User: The target is the growth inhibitor PemK: MIRGEIWTVAGGVYTTKTRPAVIVQDGLFDATLSVVVAPMTSHLLDAPLMRIRIPAGEGGLSGLDRDSDVMVDKLTAVRRSNVLARVGRLTSEQLVEVERSLMAFLGLAR

The starting antibody Fv is: VH: EVQLVESGGGLVQPGGSLRLSCSASGFTFSNYAMHWVRQVPGKGLVWISFTNHNGLNIAYADSVRGRFIISRDNAKNTLYLEMNNLRGEDTAVYYCARQGRYIQDWGQGTLVTVSS VL: DIQLTQSPDSLAVSLGERATINCKSSQSLKDEDDDDIPNNWYQQRPGQPPRLLIHWTDTRASGVPDRFSGSGFGTDFTLTITSLQAEDVAIYYCQQNDYPSATFGQGTKLEIK

Co-folded model of the target and the binder:
Amino acid sequence: MIRGEIWTVAGGVYTTKTRPAVIVQDGLFDATLSVVVAPMTSHLLDAPLMRIRIPAGEGGLSGLDRDSDVMVDKLTAVRRSNVLARVGRLTSEQLVEVERSLMAFLGLAR
Amino acid sequence: EVQLVESGGGLVQPGGSLRLSCSASGFTFSNYAMHWVRQVPGKGLVWISFTNHNGLNIAYADSVRGRFIISRDNAKNTLYLEMNNLRGEDTAVYYCARQGRYIQDWGQGTLVTVSS
Amino acid sequence: DIQLTQSPDSLAVSLGERATINCKSSQSLKDEDDDDIPNNWYQQRPGQPPRLLIHWTDTRASGVPDRFSGSGFGTDFTLTITSLQAEDVAIYYCQQNDYPSATFGQGTKLEIK
């Protein structure tokens, strides 16, 4: 499980059912009992500062069946036991977009 | 090519035990959740057990809780089902199934018969 | 927990005709910020393991002919097989993942009339 990978997660406020989520926690902190993720949704919203669009079917890299948004406004911690299965990964460019949006959303980009 | 091969089925007396194995190949086993699903001959599919990608999250159907133990060995690409205190109602074909986003792939099944 | 009820329990359809199988869920797992939990369909030919046909309610799995289609919303889902062929004789199961478990419908047996 590596930062920028997409995994199926469960067991949180936004995960009473399973959904894909991007791992956003740095590997330096792999020993924690929980992991910070950005959940994904196929309910697309045109809000580019809070939603990063990930297309389906990009050579299977993302592993998504449908176009999906990374929801940076729904950042959450899940127990590692509730990380279920790997779906795919973001491209390096997509991960940079997620990182930039997280900085903006959290007020870290001055 | 994804392959799942179950083994360890057979005839067992009530109260007996069996251990089923599911050997996986053609994919990175440690990336996927796994299920056991059984089917009484001539009947429908019934879910019985689940494990997440690393074995830290495990669940059972009520009918087998306390009698069956799911486990996985990611170094050997193998899923296990230890079945104890077997009953006639446990007679079925047992399938292992791979889950990523959804249950994608199934093994061929192994028959367990519980009979006096 | 979710219960899935299929209808009919069995049907017989002439070669080349359309078969329709319905699946009703006891509840929807949808919320404001989330998609529906998708309905999946599996085919099980005699003596074979189940095979994924449809995932996410309407998306055909790889290698599945386009005569198979799925649709649905909320609690009501449908599998449609157009231009029925002899190899389509099987039992069809609808399914939903209700973490950590997986719920299957009781199955629908499809035969050639």

Where do they meet?

Advisor: The heavy chain lies against the target's S81 to R86 stretch and nearby W7 and P20. The light chain brings acidic loops to the target's basic K17, R19, R66 and K74. All structures and outcomes here are computed, not measured. Numbering runs sequentially along each chain; binder residues are marked heavy or light, and unmarked ones are the target's.

User: What does heavy N57D do?

Advisor: The asparagine hydrogen-bonds to N82 and the S81 backbone. The replacement is predicted to be harmful. Aspartate still touches S81 but loses both bonds, probably because its side chain cannot donate hydrogen bonds. The start remains the incumbent, the design to beat.

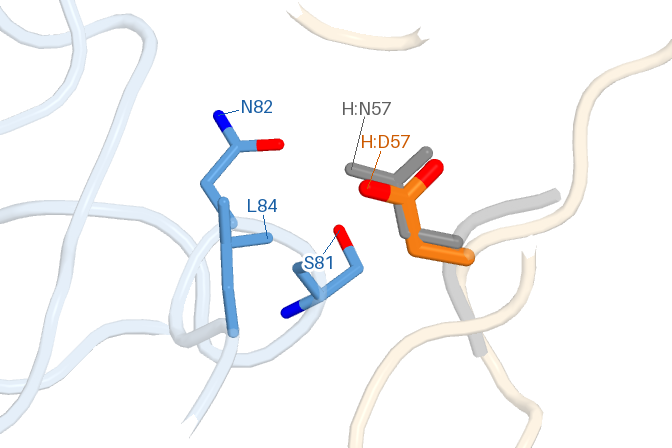
Heavy N57D beside S81, N82 and L84, with the old side chain gray, the new one orange and target residues blue. Here and below, any dashes link polar atoms that lie close in one sampled model; the description keeps to bonds found in a majority of the models.

User: And light L29V?

Advisor: Leucine rests against K17. Shortening it is predicted to be harmless, without gain. Valine only grazes K17, so that contact seems dispensable.

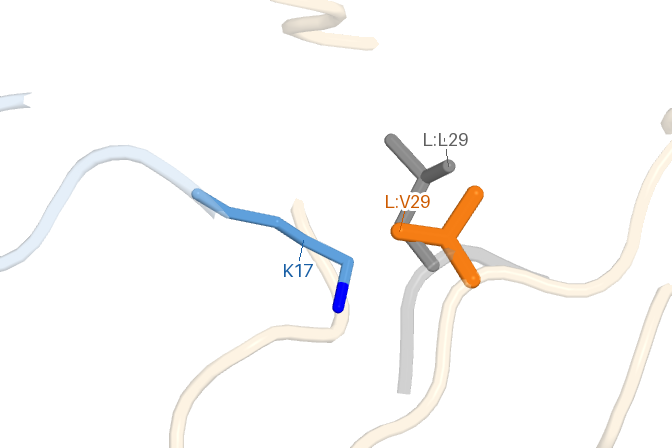
Light L29V beside target K17.

User: What about heavy R101M?

Advisor: Arginine leans on P20. The prediction is neutral. Methionine reaches T8 and V87 as well, but the wider contact brings no evident advantage.

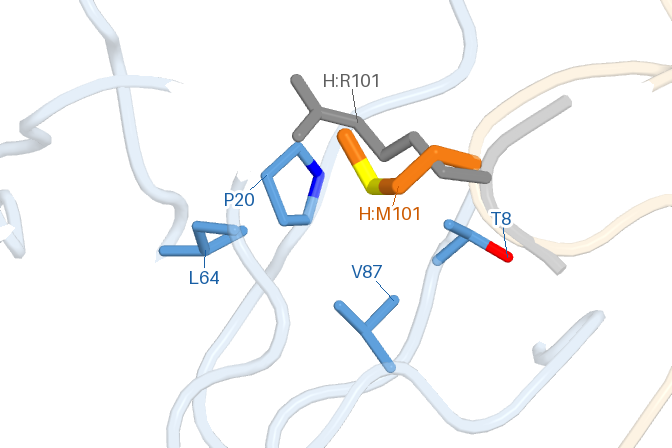
Heavy R101M among target T8, P20, L64 and V87.

User: Light D35E with light Y99K?

Advisor: The aspartate hydrogen-bonds to S42; the tyrosine touches A10, T18 and L84 and bonds to N82. The pair is predicted to be harmless, though no better. Both new side chains make little contact, and the structure does not explain why this costs so little.

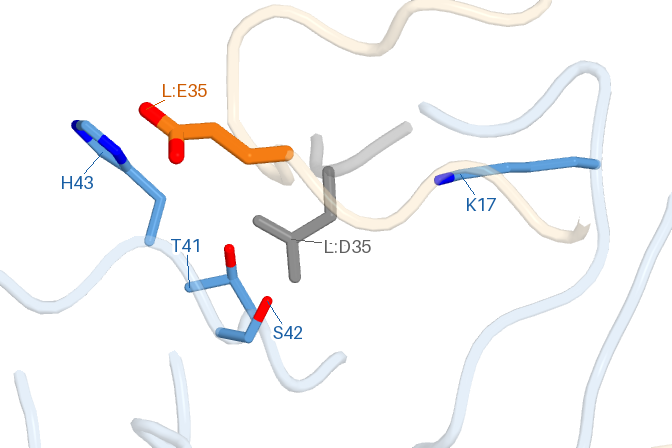
Light D35E near target S42 and H43.

User: Heavy N31D?

Advisor: Asparagine lies against R86, and their backbones share a hydrogen bond. No change is predicted. Aspartate keeps both contacts, as expected when the bond involves only backbone atoms.

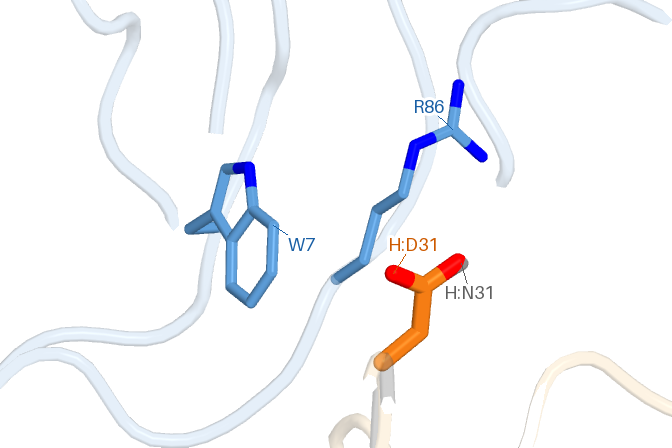
Heavy N31D beside target W7 and R86.

User: Suppose heavy N31D comes with heavy H53N?

Advisor: Besides that R86 contact, this involves a histidine that touches W7, V83 and L84. The round is predicted to be harmful. Heavy N53 keeps its backbone bond to L84 but packs against W7 alone. Since heavy N31D is neutral by itself, lost nonpolar contact at heavy 53 is the likely cause.

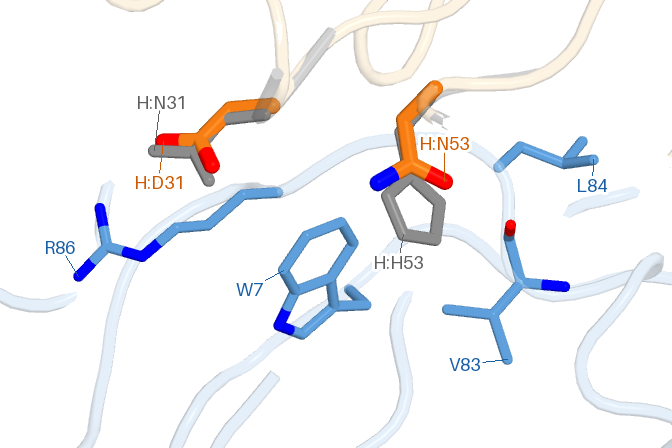
Heavy H53N and heavy N31D with target W7, V83, L84 and R86.

User: And heavy N31D with light D33E?

Advisor: The originals contact R86 and form a salt bridge with K74, respectively. Together the replacements are predicted to be neutral. Both interactions survive and glutamate also touches Y14, suggesting that either acid serves at light 33.

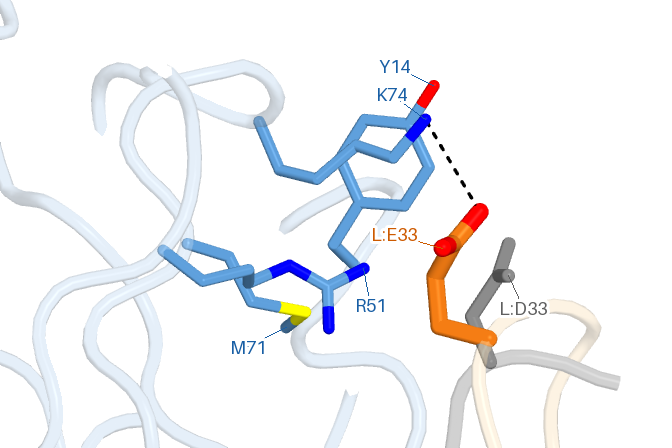
Light D33E near target Y14, M71 and K74.

User: Heavy N31K with light D33Y?

Advisor: The same R86 and K74 contacts are in play, and the predicted effect is harmful. Lysine adds contact with W7, while tyrosine spreads over Y14, R19, M71 and K74 without the salt bridge. Losing that bridge or placing positive charge near R86 could outweigh the extra packing.

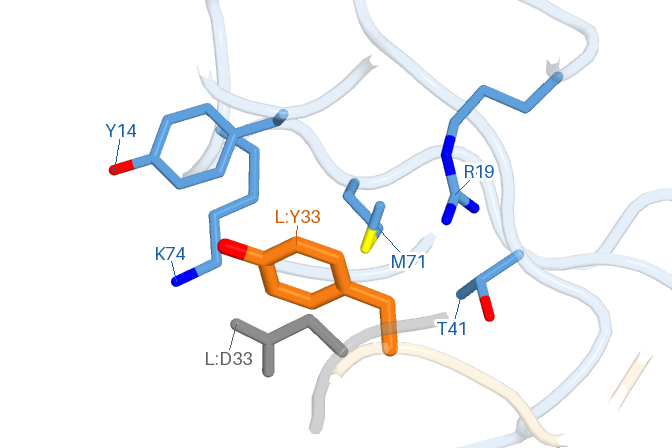
Light D33Y among target Y14, R19, M71 and K74.

User: How about heavy G100W with light W56Y?

Advisor: Glycine skims T8 and A85; the light tryptophan lies against R66. This pair is predicted to be harmful. Heavy W100 reaches G63 and V87, while light Y56 retains only a backbone bond to R66. Crowding at the former glycine or lost R66 packing may be responsible.

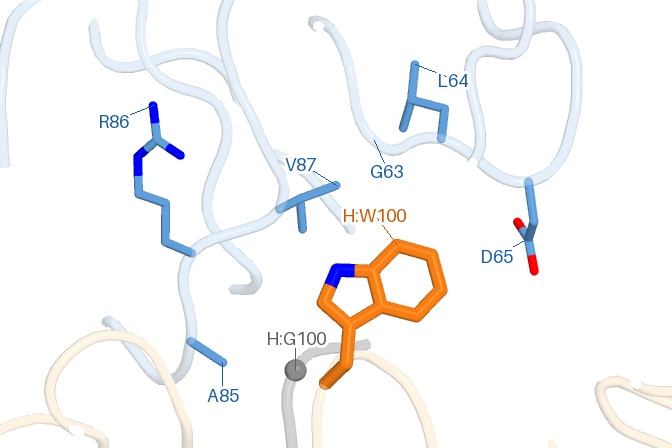
Heavy G100W near target G63, A85 and V87.

User: Heavy Y32F with heavy L56G?

Advisor: Tyrosine brushes L84, A85 and R86, and leucine rests on S81. The prediction is level with the incumbent. Both new residues make only faint contact, so neither the hydroxyl nor the leucine seems essential here.

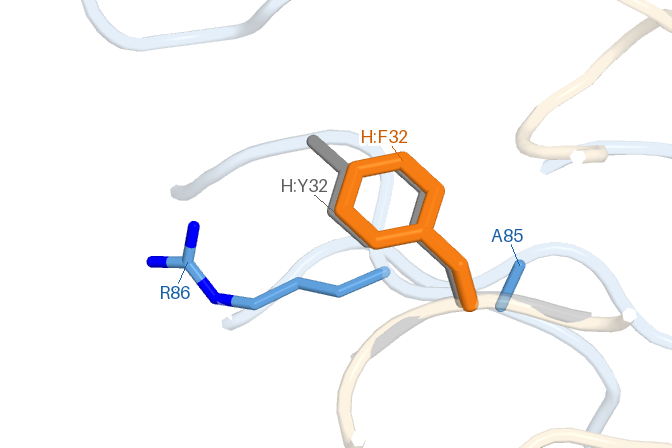
Heavy Y32F beside target A85 and R86.

User: Light L29E?

Advisor: This again replaces the leucine against K17, and is predicted to be harmless but no improvement. Glutamate hardly reaches the lysine, which may be why opposite charges add nothing.

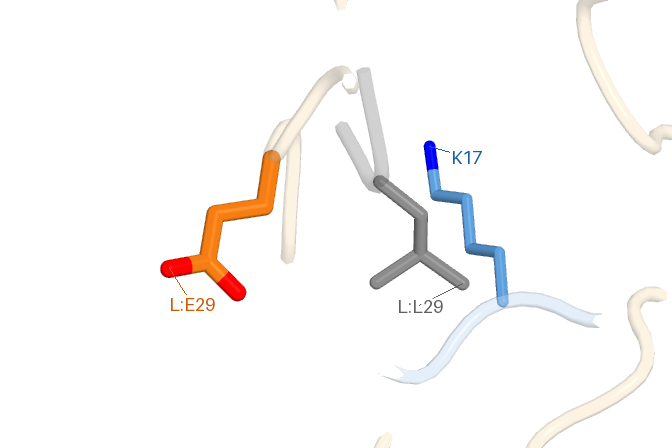
Light L29E beside target K17.

User: Heavy R101L with light D35P?

Advisor: Arginine touches P20, and aspartate bonds to S42. The pair is predicted to be helpful and displaces the start as incumbent. Leucine keeps the P20 contact, proline meets H43, and the heavy G100 backbone gains a bond to T8. Leucine may suit the nonpolar patch, or proline may steady its loop; their contributions cannot be separated.

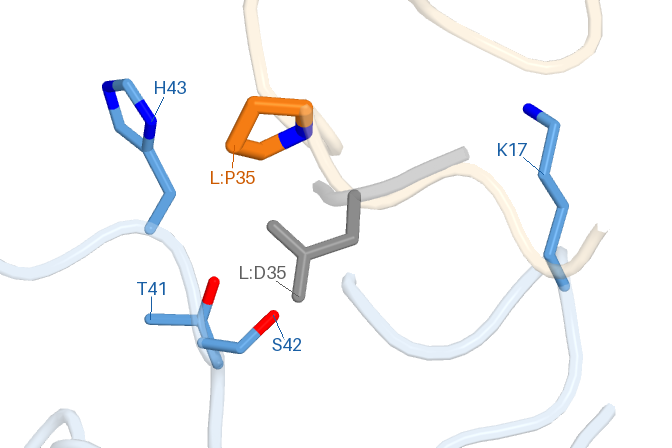
Light D35P near target S42 and H43.

User: What does heavy H53F do?

Advisor: In this incumbent, histidine touches W7 and L84. The replacement is predicted to be helpful and is carried forward. Phenylalanine adds V83 and keeps the backbone bond to L84. A larger, nonpolar ring probably covers this hydrophobic patch better, consistent with asparagine's poor showing.

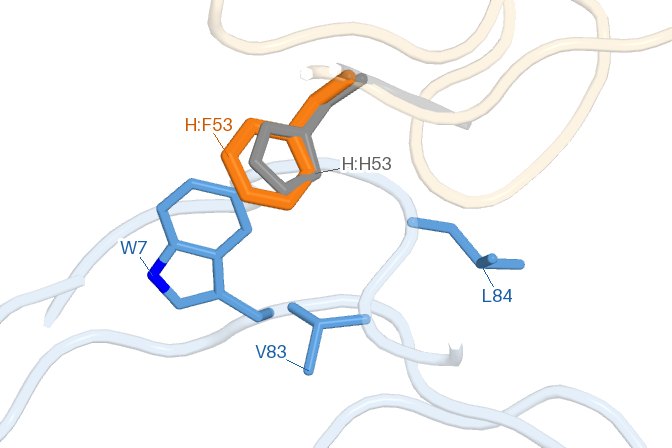
Heavy H53F against target W7, V83 and L84.

User: Heavy F53M with light D58L?

Advisor: Phenylalanine covers that patch, while the aspartate now only grazes R66. Predicted to be helpful as a pair, both replacements join the incumbent. Methionine covers the same residues without the L84 backbone bond, leucine has no lasting target contact, and heavy Y32 engages A85 and the R86 backbone. Flexible methionine may let neighbouring loops settle, but neither replacement is isolated.

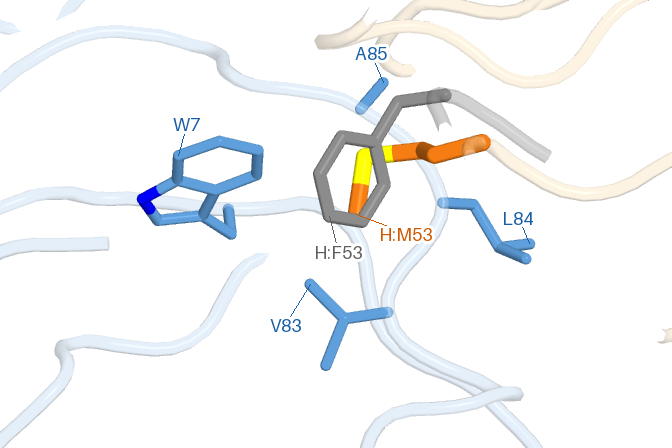
Heavy F53M against target W7, V83, L84 and A85.

User: Heavy A33V with light D34E?

Advisor: Alanine sits against L84, bonded backbone to backbone; aspartate bridges to R19 and bonds through its backbone to K17. This round is predicted to be severely harmful. Valine loses the backbone bond, heavy Y32 loses its new contacts, and glutamate trades K17 and R19 for T41 and S42. Branched valine may push its loop off the target strand, though either replacement could contribute.

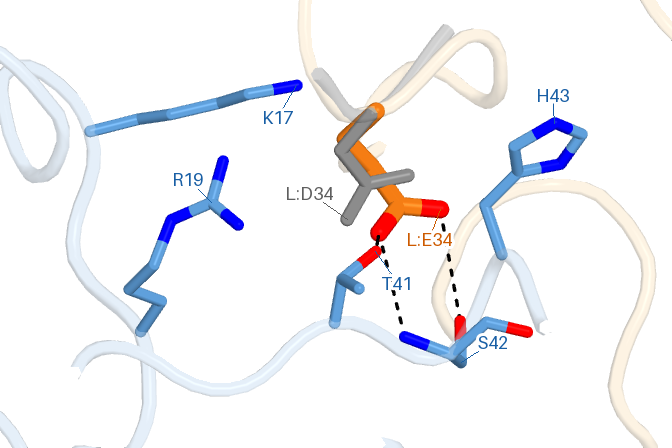
Light D34E among target K17, R19, T41 and S42.

User: Heavy L101V with light L29R?

Advisor: The heavy leucine now touches P20 and V87; the light one skims K17. The predicted effect is neutral. Valine keeps both contacts, apparently sufficing there, and arginine bonds to K17 through its backbone.

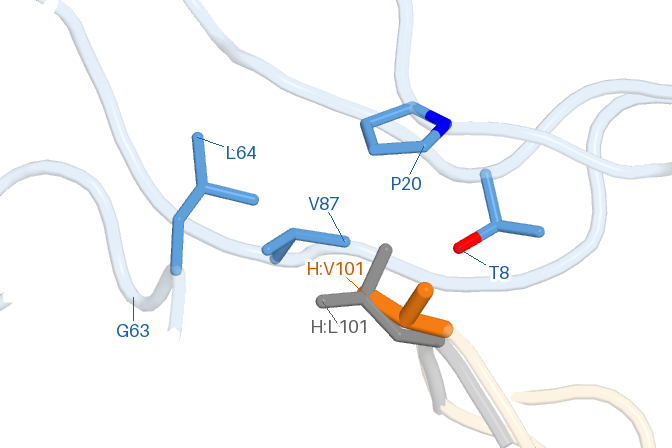
Heavy L101V near target P20 and V87.

User: Light L29E with light T59Y?

Advisor: Leucine brushes K17, and threonine rests on R66. The pair is predicted to be harmless, leaving the incumbent in place. Glutamate's backbone bonds to K17, and tyrosine adds S42. Nearby aspartates gain and lose salt bridges, so the changes may cancel.

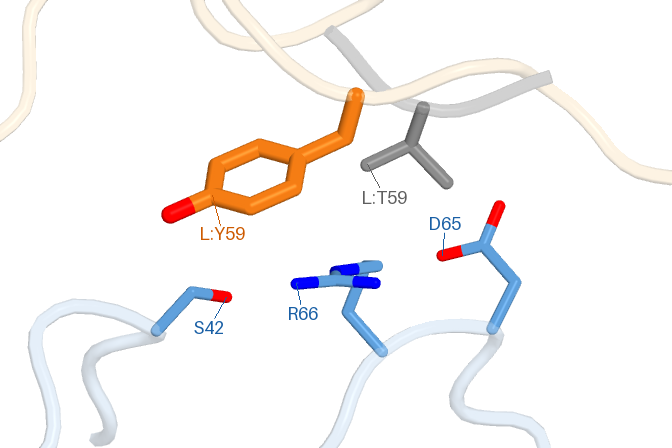
Light T59Y near target S42, D65 and R66.

User: Light D34Q?

Advisor: This aspartate contacts K17 and bridges to R19. No change is predicted. Glutamine lies against R19 and bonds to T41. The bridge thus seems dispensable, which casts suspicion on heavy A33V in the earlier pair without clearing light D34E.

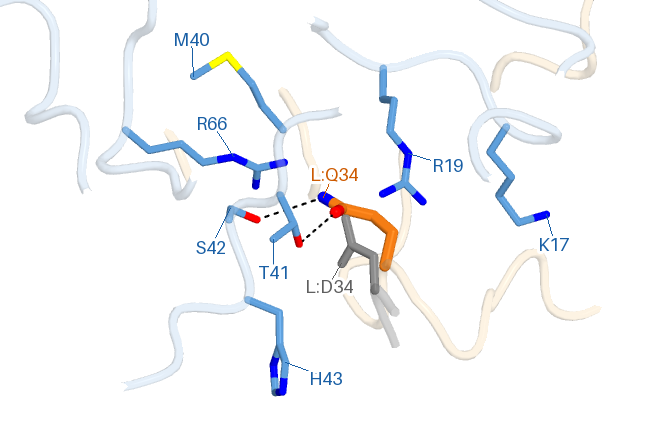
Light D34Q near target K17, R19 and T41.

User: Which design is best overall?

Advisor: The incumbent, carrying heavy H53M, heavy R101L, light D35P and light D58L, is predicted to be far better than the start, with a confidently modelled interface.

Its sequence is: VH: EVQLVESGGGLVQPGGSLRLSCSASGFTFSNYAMHWVRQVPGKGLVWISFTNMNGLNIAYADSVRGRFIISRDNAKNTLYLEMNNLRGEDTAVYYCARQGLYIQDWGQGTLVTVSS VL: DIQLTQSPDSLAVSLGERATINCKSSQSLKDEDDPDIPNNWYQQRPGQPPRLLIHWTLTRASGVPDRFSGSGFGTDFTLTITSLQAEDVAIYYCQQNDYPSATFGQGTKLEIK

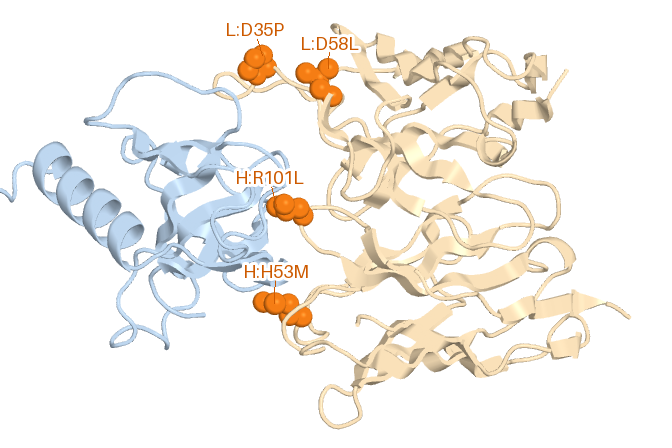
The final complex, with the target pale blue, the binder pale orange and side chains that differ from the start as orange spheres.

User: What does this target want from a binder?

Advisor: The predictions favor a sizeable nonpolar side chain, phenylalanine or methionine, at heavy 53 over W7, V83 and L84, and a hydrogen-bond donor at heavy 57 beside S81 and N82. They support keeping heavy A33 and heavy G100 small, with backbones close to L84 and T8. Leucine at heavy 101 with proline at light 35 is favored as a pair. Toward the basic residues, they support an acid at light 33 for K74 and tryptophan at light 56 for R66, while light 29 tolerates varied side chains.

They disfavor aspartate at heavy 57 and asparagine at heavy 53. Less certainly, because the evidence comes from paired replacements, they warn against bulk at heavy 33 or heavy 100, lysine at heavy 31, and trading the K74 salt bridge for more packing.